# Binder recognition of a lysozyme inhibitor LprI N-terminal domain-containing protein

The target is a lysozyme inhibitor LprI N-terminal domain-containing protein.

Target sequence: MKKLLSSALFLMSLLILSQTHAASFSCKAAKLKSEQQICNDRGLNDADVKMATTYQIILHALPMGGRDAEKDKQFQWLKQRNSCAANTPCLRRAYAQRQQQLDQLLQTRILSQGPF

Starting minibinder: MSREERRREVAKETAKYYLGYVLKRIAKENALLARVKKQIKTSKSKAGKAALKKKYAAVKKRNKKDIARAEELIKMILELS

Computed backbone of the complex, before any changes:
């Protein structure tokens, strides 16, 4: 049952050197109260990376016109998220709802277009 | 682990989740293609066979798109690994 963690830690160390920007913003440039709170809360930081990664996967799978519409929706959602300021329950709710919307979009627009 | 390391792990986990979905769909598409191919061989009418060939082509087109999606997700996972 015990897994060897040394290989995973080694691979994670190598990944740090190959940095990829999956988050919706850089914590080094965080100026808004919402952004600062997201960077200081591990759960919110994880939620931001999950959301941003899901969003990028959707963009790559959509045609040009659909990409523009989803970029507009993302911009409006970011404004809504930022209105939470540093209120952690507000931010958690915003990310949970957005993640559900993105998961639904992926399922209904991209994955459901298959034969089933 | 560092913030950057955690971010890469979360992105990788997210991509793996969606890859699983796409692979399950490819498996279902492969099974359907095999069934429709058999139905084409046993079809008794020209119109029925033509309809089945159109179905086969549509499923194959979706199958090619899903394989490309899986390849993009695998590439993303490898870049994050």
């Amino acid at each position: 049952m015990k897994k060897l963690l040394s290989s995973a830690l080694f691979l994670m160390s190598l990944l740090i050197l190959s940095q990829t920007h999956a988050a919706s913003f850089s914590c080094k440039a965080a100026k808004l109260k919402s952004e600062q709170q997201i960077c200081n809360d591990r759960g919110l930081n994880d939620a931001d990376v999950k959301m941003a990664t899901t969003y990028q996967i959707i963009l790559h799978a959509l045609p040009m016109g659909g990409r523009d519409a989803e970029k507009d929706k993302q911009f409006q959602w970011l404004k809504q998220r930022n209105s939470c300021a540093a209120n952690t329950p507000c931010l958690r709710r915003a990310y949970a709802q957005r993640q559900q919307q993105l998961d639904q979009l992926l399922q209904t627009r991209i994955l459901s277009q298959g034969p089933f | 682990m560092s913030r950057e390391e955690r971010r890469r792990e979360v992105a990788k986990e997210t991509a793996k989740y969606y890859l699983g979905y796409v692979l399950k769909r490819i498996a279902k598409e492969n099974a359907l293609l095999a069934r429709v191919k058999k139905q084409i061989k046993t079809s008794k009418s020209k119109a029925g066979k033509a309809a089945l060939k159109k179905k086969y082509a549509a499923v194959k087109k979706r199958n090619k798109k899903d394989i490309a999606r899986a390849e993009e997700l695998i590439k993303m996972i490898l870049e994050l690994s």

All structures and binding outcomes here are computed predictions, with no affinity measurements behind them.

## Helix 1 near its start, and helix 2 opposite target I110

The first step, R8E in helix 1 of the binder, underperforms the starting design in silico. Binder R8 has no consistent partner on the target, and the variant cannot be placed reliably, so contacts do not explain the cost of reversing this charge. The starting design remains the parent, the best sequence so far, on which the next replacement is made.

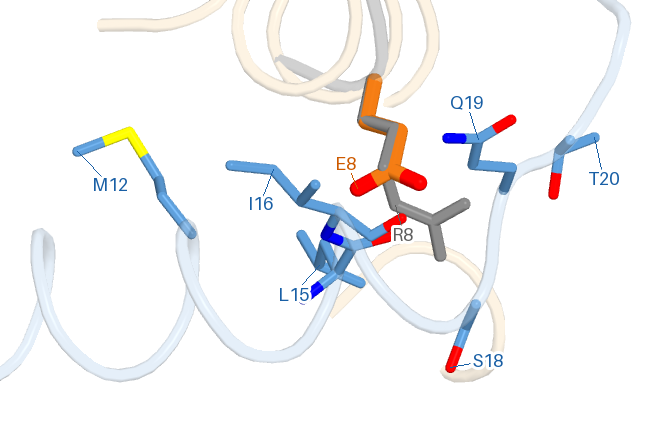
R8E, with the variant overlaid on the parent's pose, showing the old side chain in gray, the new one in orange and target residues, including M12, L15, I16 and Q19, in blue. Only one of the repeated predictions is pictured each time, with dashes for its possible hydrogen bonds; a bond that most other predictions lack is treated as absent in the text.

R69F, in helix 2, is favored by the calculation. The arginine lies against target I110 and hydrogen-bonds to its backbone. Phenylalanine gives up that bond but spans target I57, A61 and I110, a nonpolar patch that plausibly suits a ring better than a charged group. The pose also shifts: binder R7 gains a hydrogen bond to the backbone of target F25, and binder V22 reaches target L111. This variant becomes the parent.

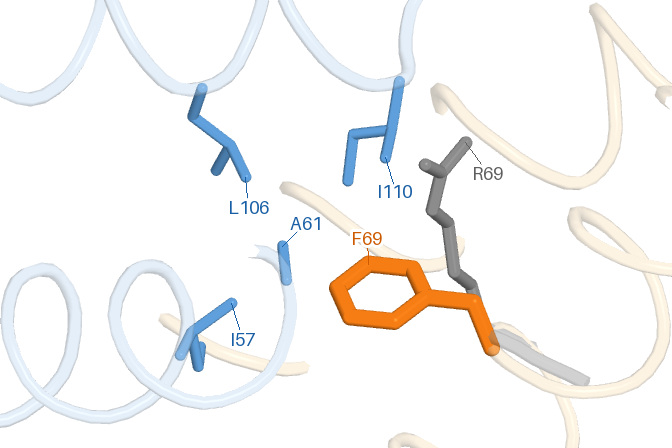
R69F among target I57, A61, L106 and I110, with the old binder overlaid on the new pose.

With F69I, the design is expected to be a weaker binder than the parent. Isoleucine still meets target A61 and I110 but falls short of I57. Elsewhere, binder A11 leaves target T53 and binder K28 reaches target F116. Hydrophobicity alone seems insufficient here, and the reach of the ring probably matters too. F69 stays.

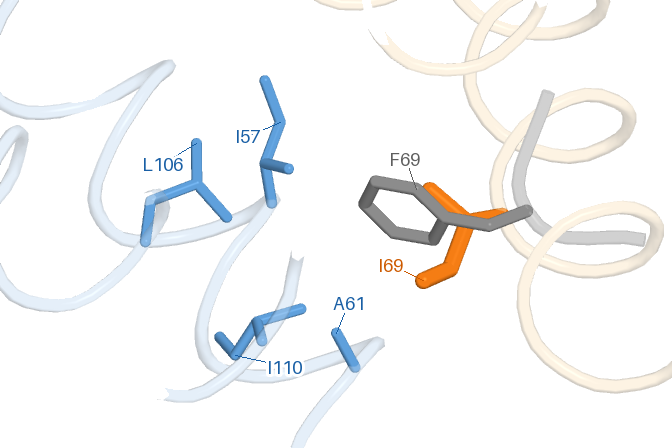
F69I beside target I57, A61, L106 and I110.

## The binder's N-terminus at target C27

R3L+E72S outperforms the parent in silico. Binder R3 touches target C27 and C39, whereas leucine keeps only C27, and binder R7 loses its bond to the target F25 backbone. Position 72, in helix 2, has no regular partner as either glutamate or serine. The contacts do not account for the gain, and neither replacement can be credited alone. Both are carried forward.

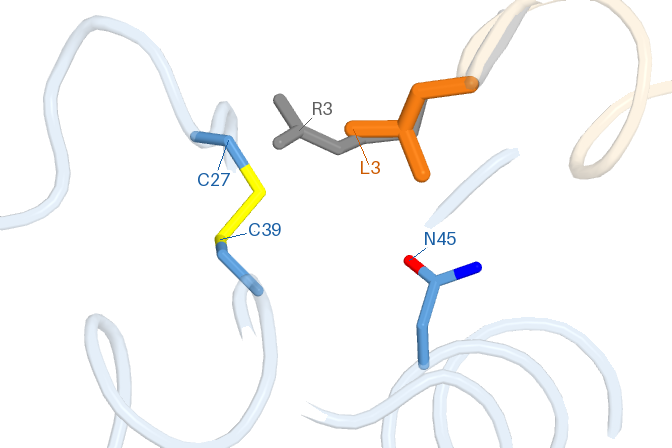
R3L beside target C27, C39 and N45.

## The target's C-terminal segment, from Q107 to F116

The calculation strongly disfavors the next step, L32M+F69K. Binder L32, in helix 1, rests against target F116, a contact methionine does not maintain. K69 behaves like the earlier arginine, touching target I110 and bonding to its backbone while abandoning I57, A61 and L111. Binder R7 gains a salt bridge to target D48 and regains its backbone bond, without rescuing the design. Uncovering the nonpolar patch is a likely cost, consistent with the other position 69 variants, although L32M may share the blame. Neither is kept.

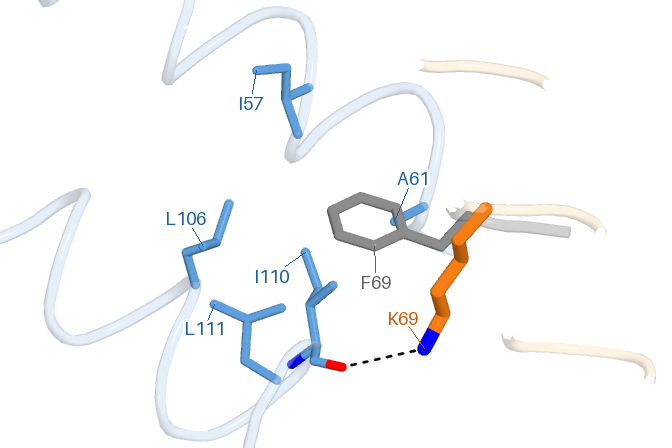
F69K among target I57, A61, L106, I110 and L111.

L32V+E79S performs about as well as the parent in silico. Valine, though shorter than leucine, preserves the contact with target F116. Binder E79 only grazes target L14, so little is lost when serine finds no partner. A smaller branched hydrophobe appears adequate at position 32, but the parent is unchanged.

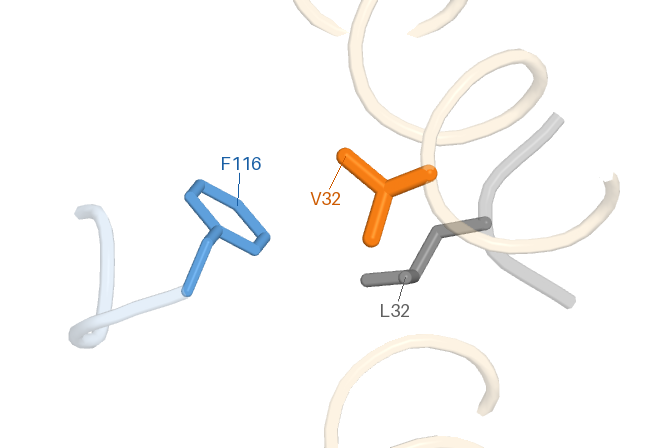
L32V next to target F116.

R25L is expected to make a stronger binder. In helix 1, R25 lies along target L111 and S112 and donates a hydrogen bond to the L111 backbone. Leucine exchanges these interactions for contact with the ring of target F116, while binder R62 takes up contact with target S112. A backbone hydrogen bond must compete with water, so covering an aromatic surface may be worth more here. L25 joins the parent.

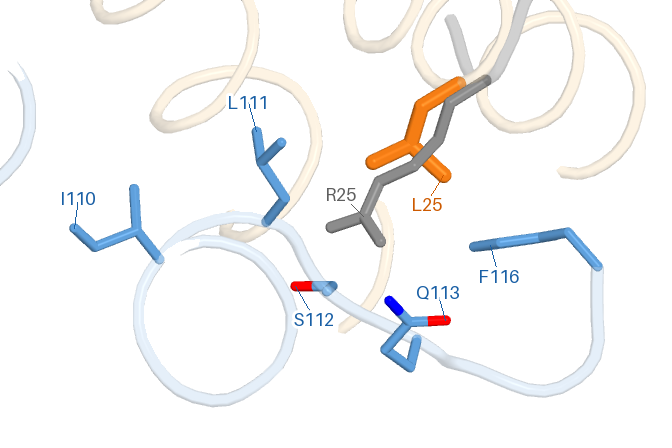
R25L with target I110, L111, S112, Q113 and F116.

Y21L+L73I is favored over that parent by the calculation. Binder Y21 touches target Q107 and L111 and hydrogen-bonds to the former; leucine retains only L111. In helix 2, position 73 meets target I57 with either side chain.

Much of the change lies elsewhere. Binder Y18 gains hydrogen bonds to target T54 and Q99 and a contact with I57, while binder A11, V22 and R62 lose contacts with target T53, L111 and S112, respectively. Better seating of Y18 may explain the gain, though which replacement permits it is unresolved. Both pass into the parent.

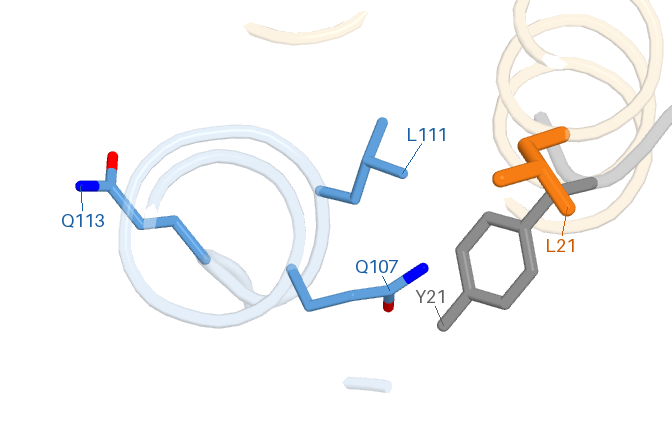
Y21L beside target Q107, L111 and Q113.

L32Q+I73A underperforms by a wide margin in silico. Polar glutamine loses the contact that leucine makes with target F116. Alanine still touches target I57, but offers much less surface than isoleucine. The three contacts just lost by binder A11, V22 and R62 return, while binder Y18 loses its bond to target T54 and its contact with I57, and binder L21 parts from target L111. Thinner nonpolar packing at either site could unsettle the interface in this way. The pair is discarded.

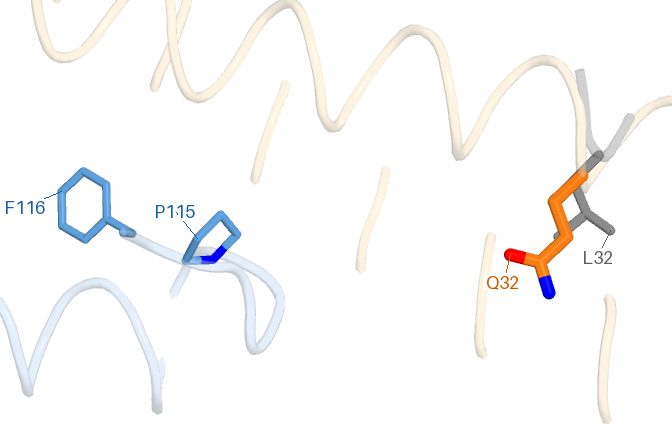
L32Q near target P115 and F116.

The calculation is essentially indifferent to R62K. Both side chains reach from helix 2 to hydrogen-bond with the backbone of target I110. Lysine also touches target F116, as binder E29 loses its own contact with that ring. The charge and the bond are conserved, and the exchange at F116 looks like an even trade. The parent keeps R62.

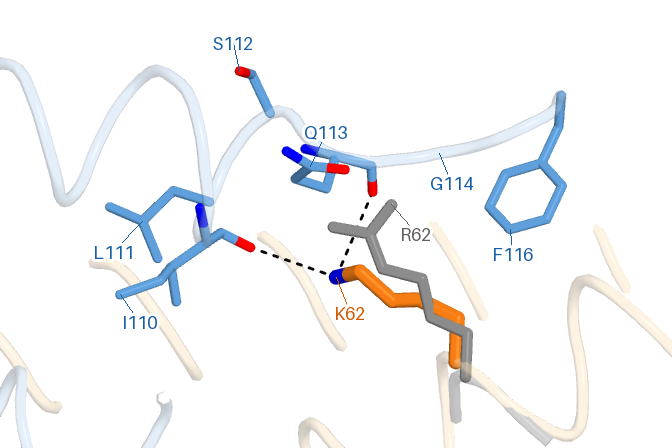
R62K alongside target I110 to G114 and F116.

## The middle of helix 1, near target T53

A15S leaves predicted binding about where it is. Alanine and serine alike only skim target T53 and I57, and the new hydroxyl finds no hydrogen-bond partner on the target. Binder M76 moves its contact from target Q56 to H60. Position 15 seems too lightly engaged to distinguish these two small residues, and alanine is retained.

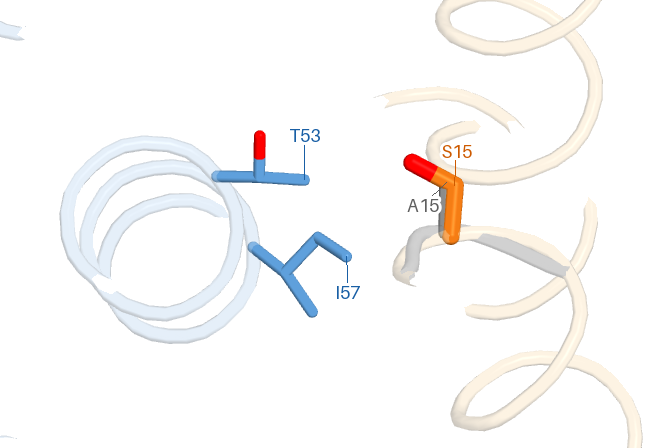
A15S opposite target T53 and I57.

## The ends of the interface, at target C27 and F116

L3Q+L25I comes out level with the parent in silico. Glutamine maintains the contact with target C27 and adds a hydrogen bond to the C39 backbone. Binder L25, which in this parent touches both target L111 and F116, keeps only L111 as isoleucine, and binder F69 loses contact with target H60. A small gain may offset a small loss, or both replacements may be neutral. Neither is adopted.

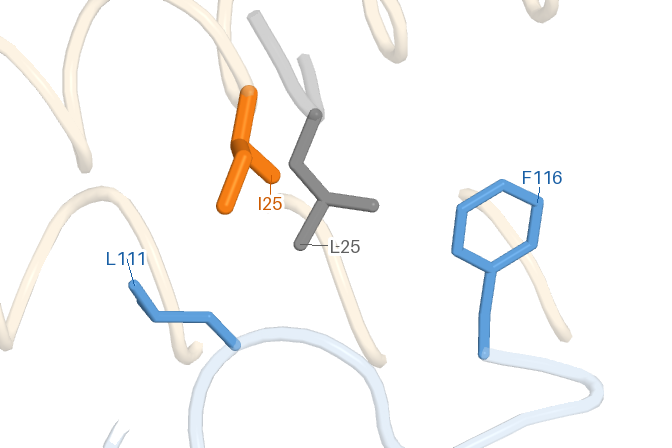
L25I with target L111 and F116.

For E29M+R62V, the calculation shows no clear preference. Methionine keeps the glutamate's contact with target F116 and adds Q113. Valine cannot make the arginine's bond to the target I110 backbone and only brushes F116. Binder A58 now meets that ring, while binder F69 leaves target H60. The backbone bond appears dispensable, although the added packing could be compensating for it. The parent stands.

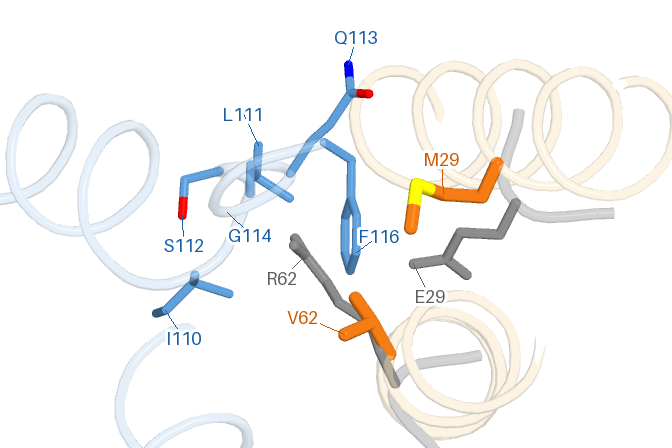
E29M+R62V around target I110 to G114 and F116.

R62K+I77L is expected to bind much as the parent does. Lysine here bonds to the backbones of both target I110 and S112, and again takes the place of binder E29 against target F116. Binder position 77 does not engage the target as isoleucine or leucine. The extra hydrogen bond brings no evident benefit, and the pair is not carried forward.

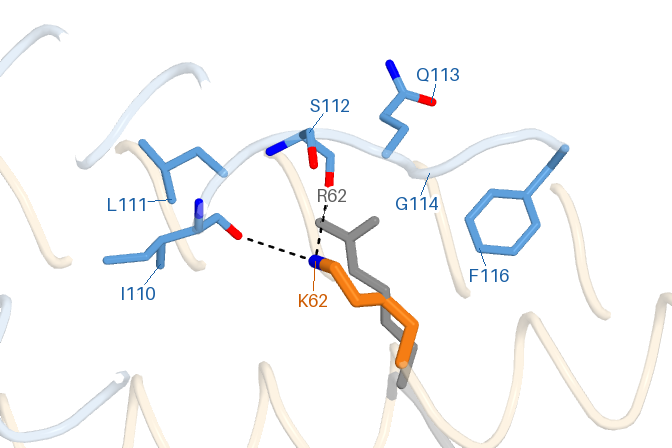
R62K near target residues including I110, S112 and F116.

## The polar contacts of helix 1

R6D+Y18L is disfavored by the calculation. Binder R6 forms a salt bridge with target D46 while lying near the like charge of target R42. Aspartate inverts the arrangement, pairing with R42 and facing repulsion from D46. At position 18, leucine retains contact with target T54 and I57, but loses L106 and the tyrosine's hydrogen bonds to T54, Q99 and D103. Binder E29 and M76 also disengage from target F116 and Q56, respectively.

Since position 6 trades one mixed electrostatic setting for another, the lost tyrosine network is the likelier cause, but this step does not separate the two. R6 and Y18 remain.

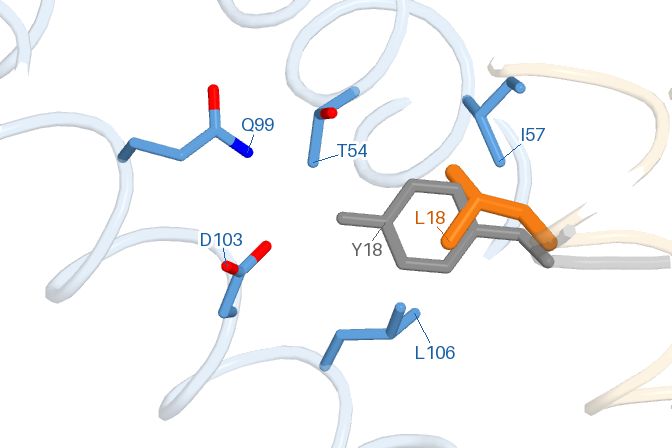
Y18L among target T54, I57, Q99, D103 and L106.

## Helix 2 around target H60 and I110

A11G+F69Y roughly matches the parent in silico. Binder A11 rests on target A22, whereas glycine makes only glancing contact with A22, V49 and T53. Tyrosine at 69 covers target I57, H60, A61 and I110 as phenylalanine does, losing L106 but bonding to the I57 backbone. Binder R7 gains a salt bridge to target D48, and binder S72 loses the contact it has in this parent with target H60. The result fits the idea that the ring is what matters at 69. The parent is retained.

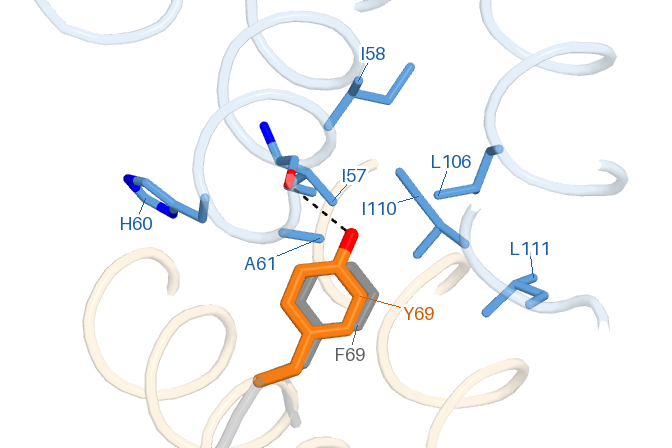
F69Y amid target residues including I57, H60, A61, L106 and I110.

R62S is neither favored nor disfavored by the calculation. Serine drops the bond to the target I110 backbone and touches F116 instead, and binder F69 slips away from target H60. As a single replacement, this is more direct evidence that position 62 needs neither a positive charge nor that bond. With nothing gained, R62 stays.

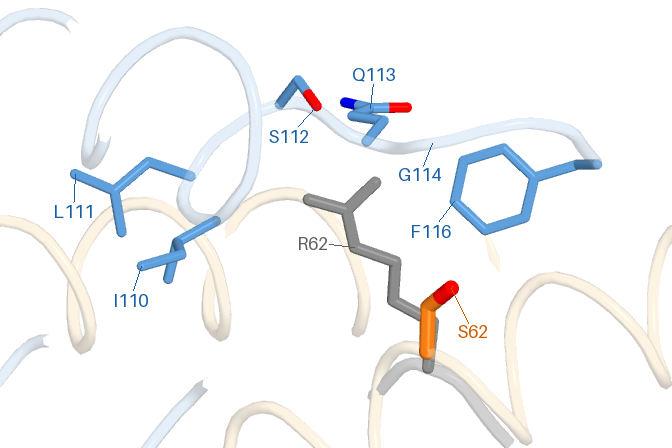
R62S beside target I110 to G114 and F116.

With S72T, predicted binding is about the same as the parent's. Both small hydroxyl residues sit against target H60. The added methyl group reaches no new partner, while binder F69 loses target H60 and binder M76 loses target Q56. The site seems to accept the extra bulk without profiting from it, and serine is kept.

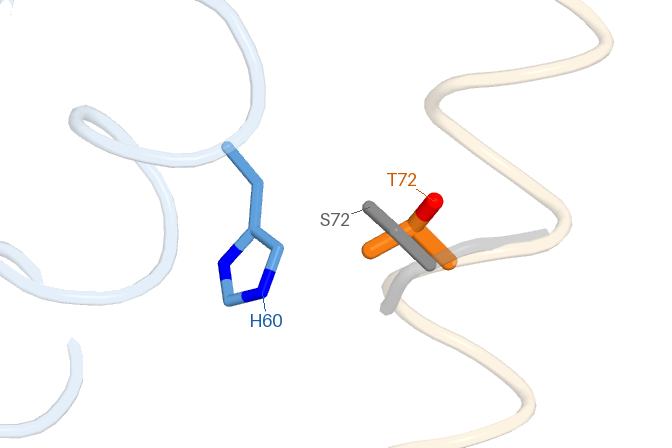
S72T next to target H60.

## The interface as a whole

The best design in the series is the parent established at the Y21L+L73I step. It differs from the start by R3L+Y21L+R25L+R69F+E72S+L73I, is expected to be a much stronger binder, and has a confidently modelled interface.

Final sequence: MSLEERRREVAKETAKYYLGLVLKLIAKENALLARVKKQIKTSKSKAGKAALKKKYAAVKKRNKKDIAFAESIIKMILELS

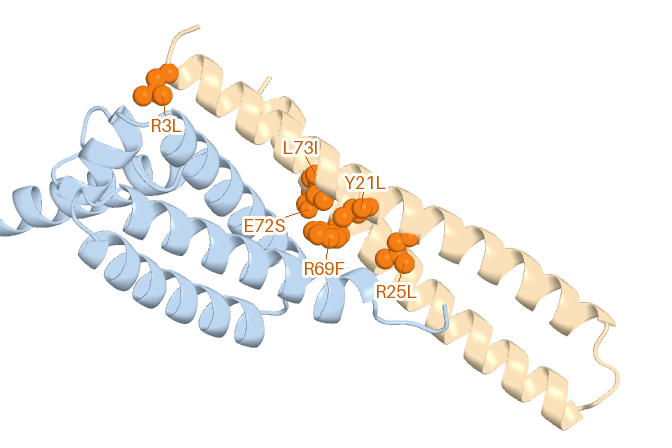
The whole final complex, with the target in pale blue, the binder in pale orange and the side chains that differ from the start as orange spheres.

The predictions favor nonpolar cover for two regions of this target. The patch around target I57, A61 and I110 is best served by an aromatic ring at binder position 69, with I73 and M76 alongside. Target L111 and F116 suit branched aliphatic residues at binder positions 21, 25 and 32, all leucine in the best design. R69F and R25L are the clearest examples, since each is favored alone despite surrendering a hydrogen bond to the target backbone.

The favored designs keep their main polar contacts on helix 1. Binder Y18 combines ring packing with bonds to target T54, Q99 and D103, binder R6 pairs with target D46, and binder R7 bonds to target N45 and the F25 backbone. There is more freedom at binder position 62, which accepts long basic or small neutral residues, and positions 15 and 72 tolerate the small alternatives tried.

The calculations argue against a basic or smaller aliphatic side chain at binder position 69, and against glutamate at 8. On the less certain evidence of paired replacements, they also discourage losing the contact between binder position 32 and target F116, shrinking 73 to alanine, and removing the tyrosine at 18 while reversing the charge at 6.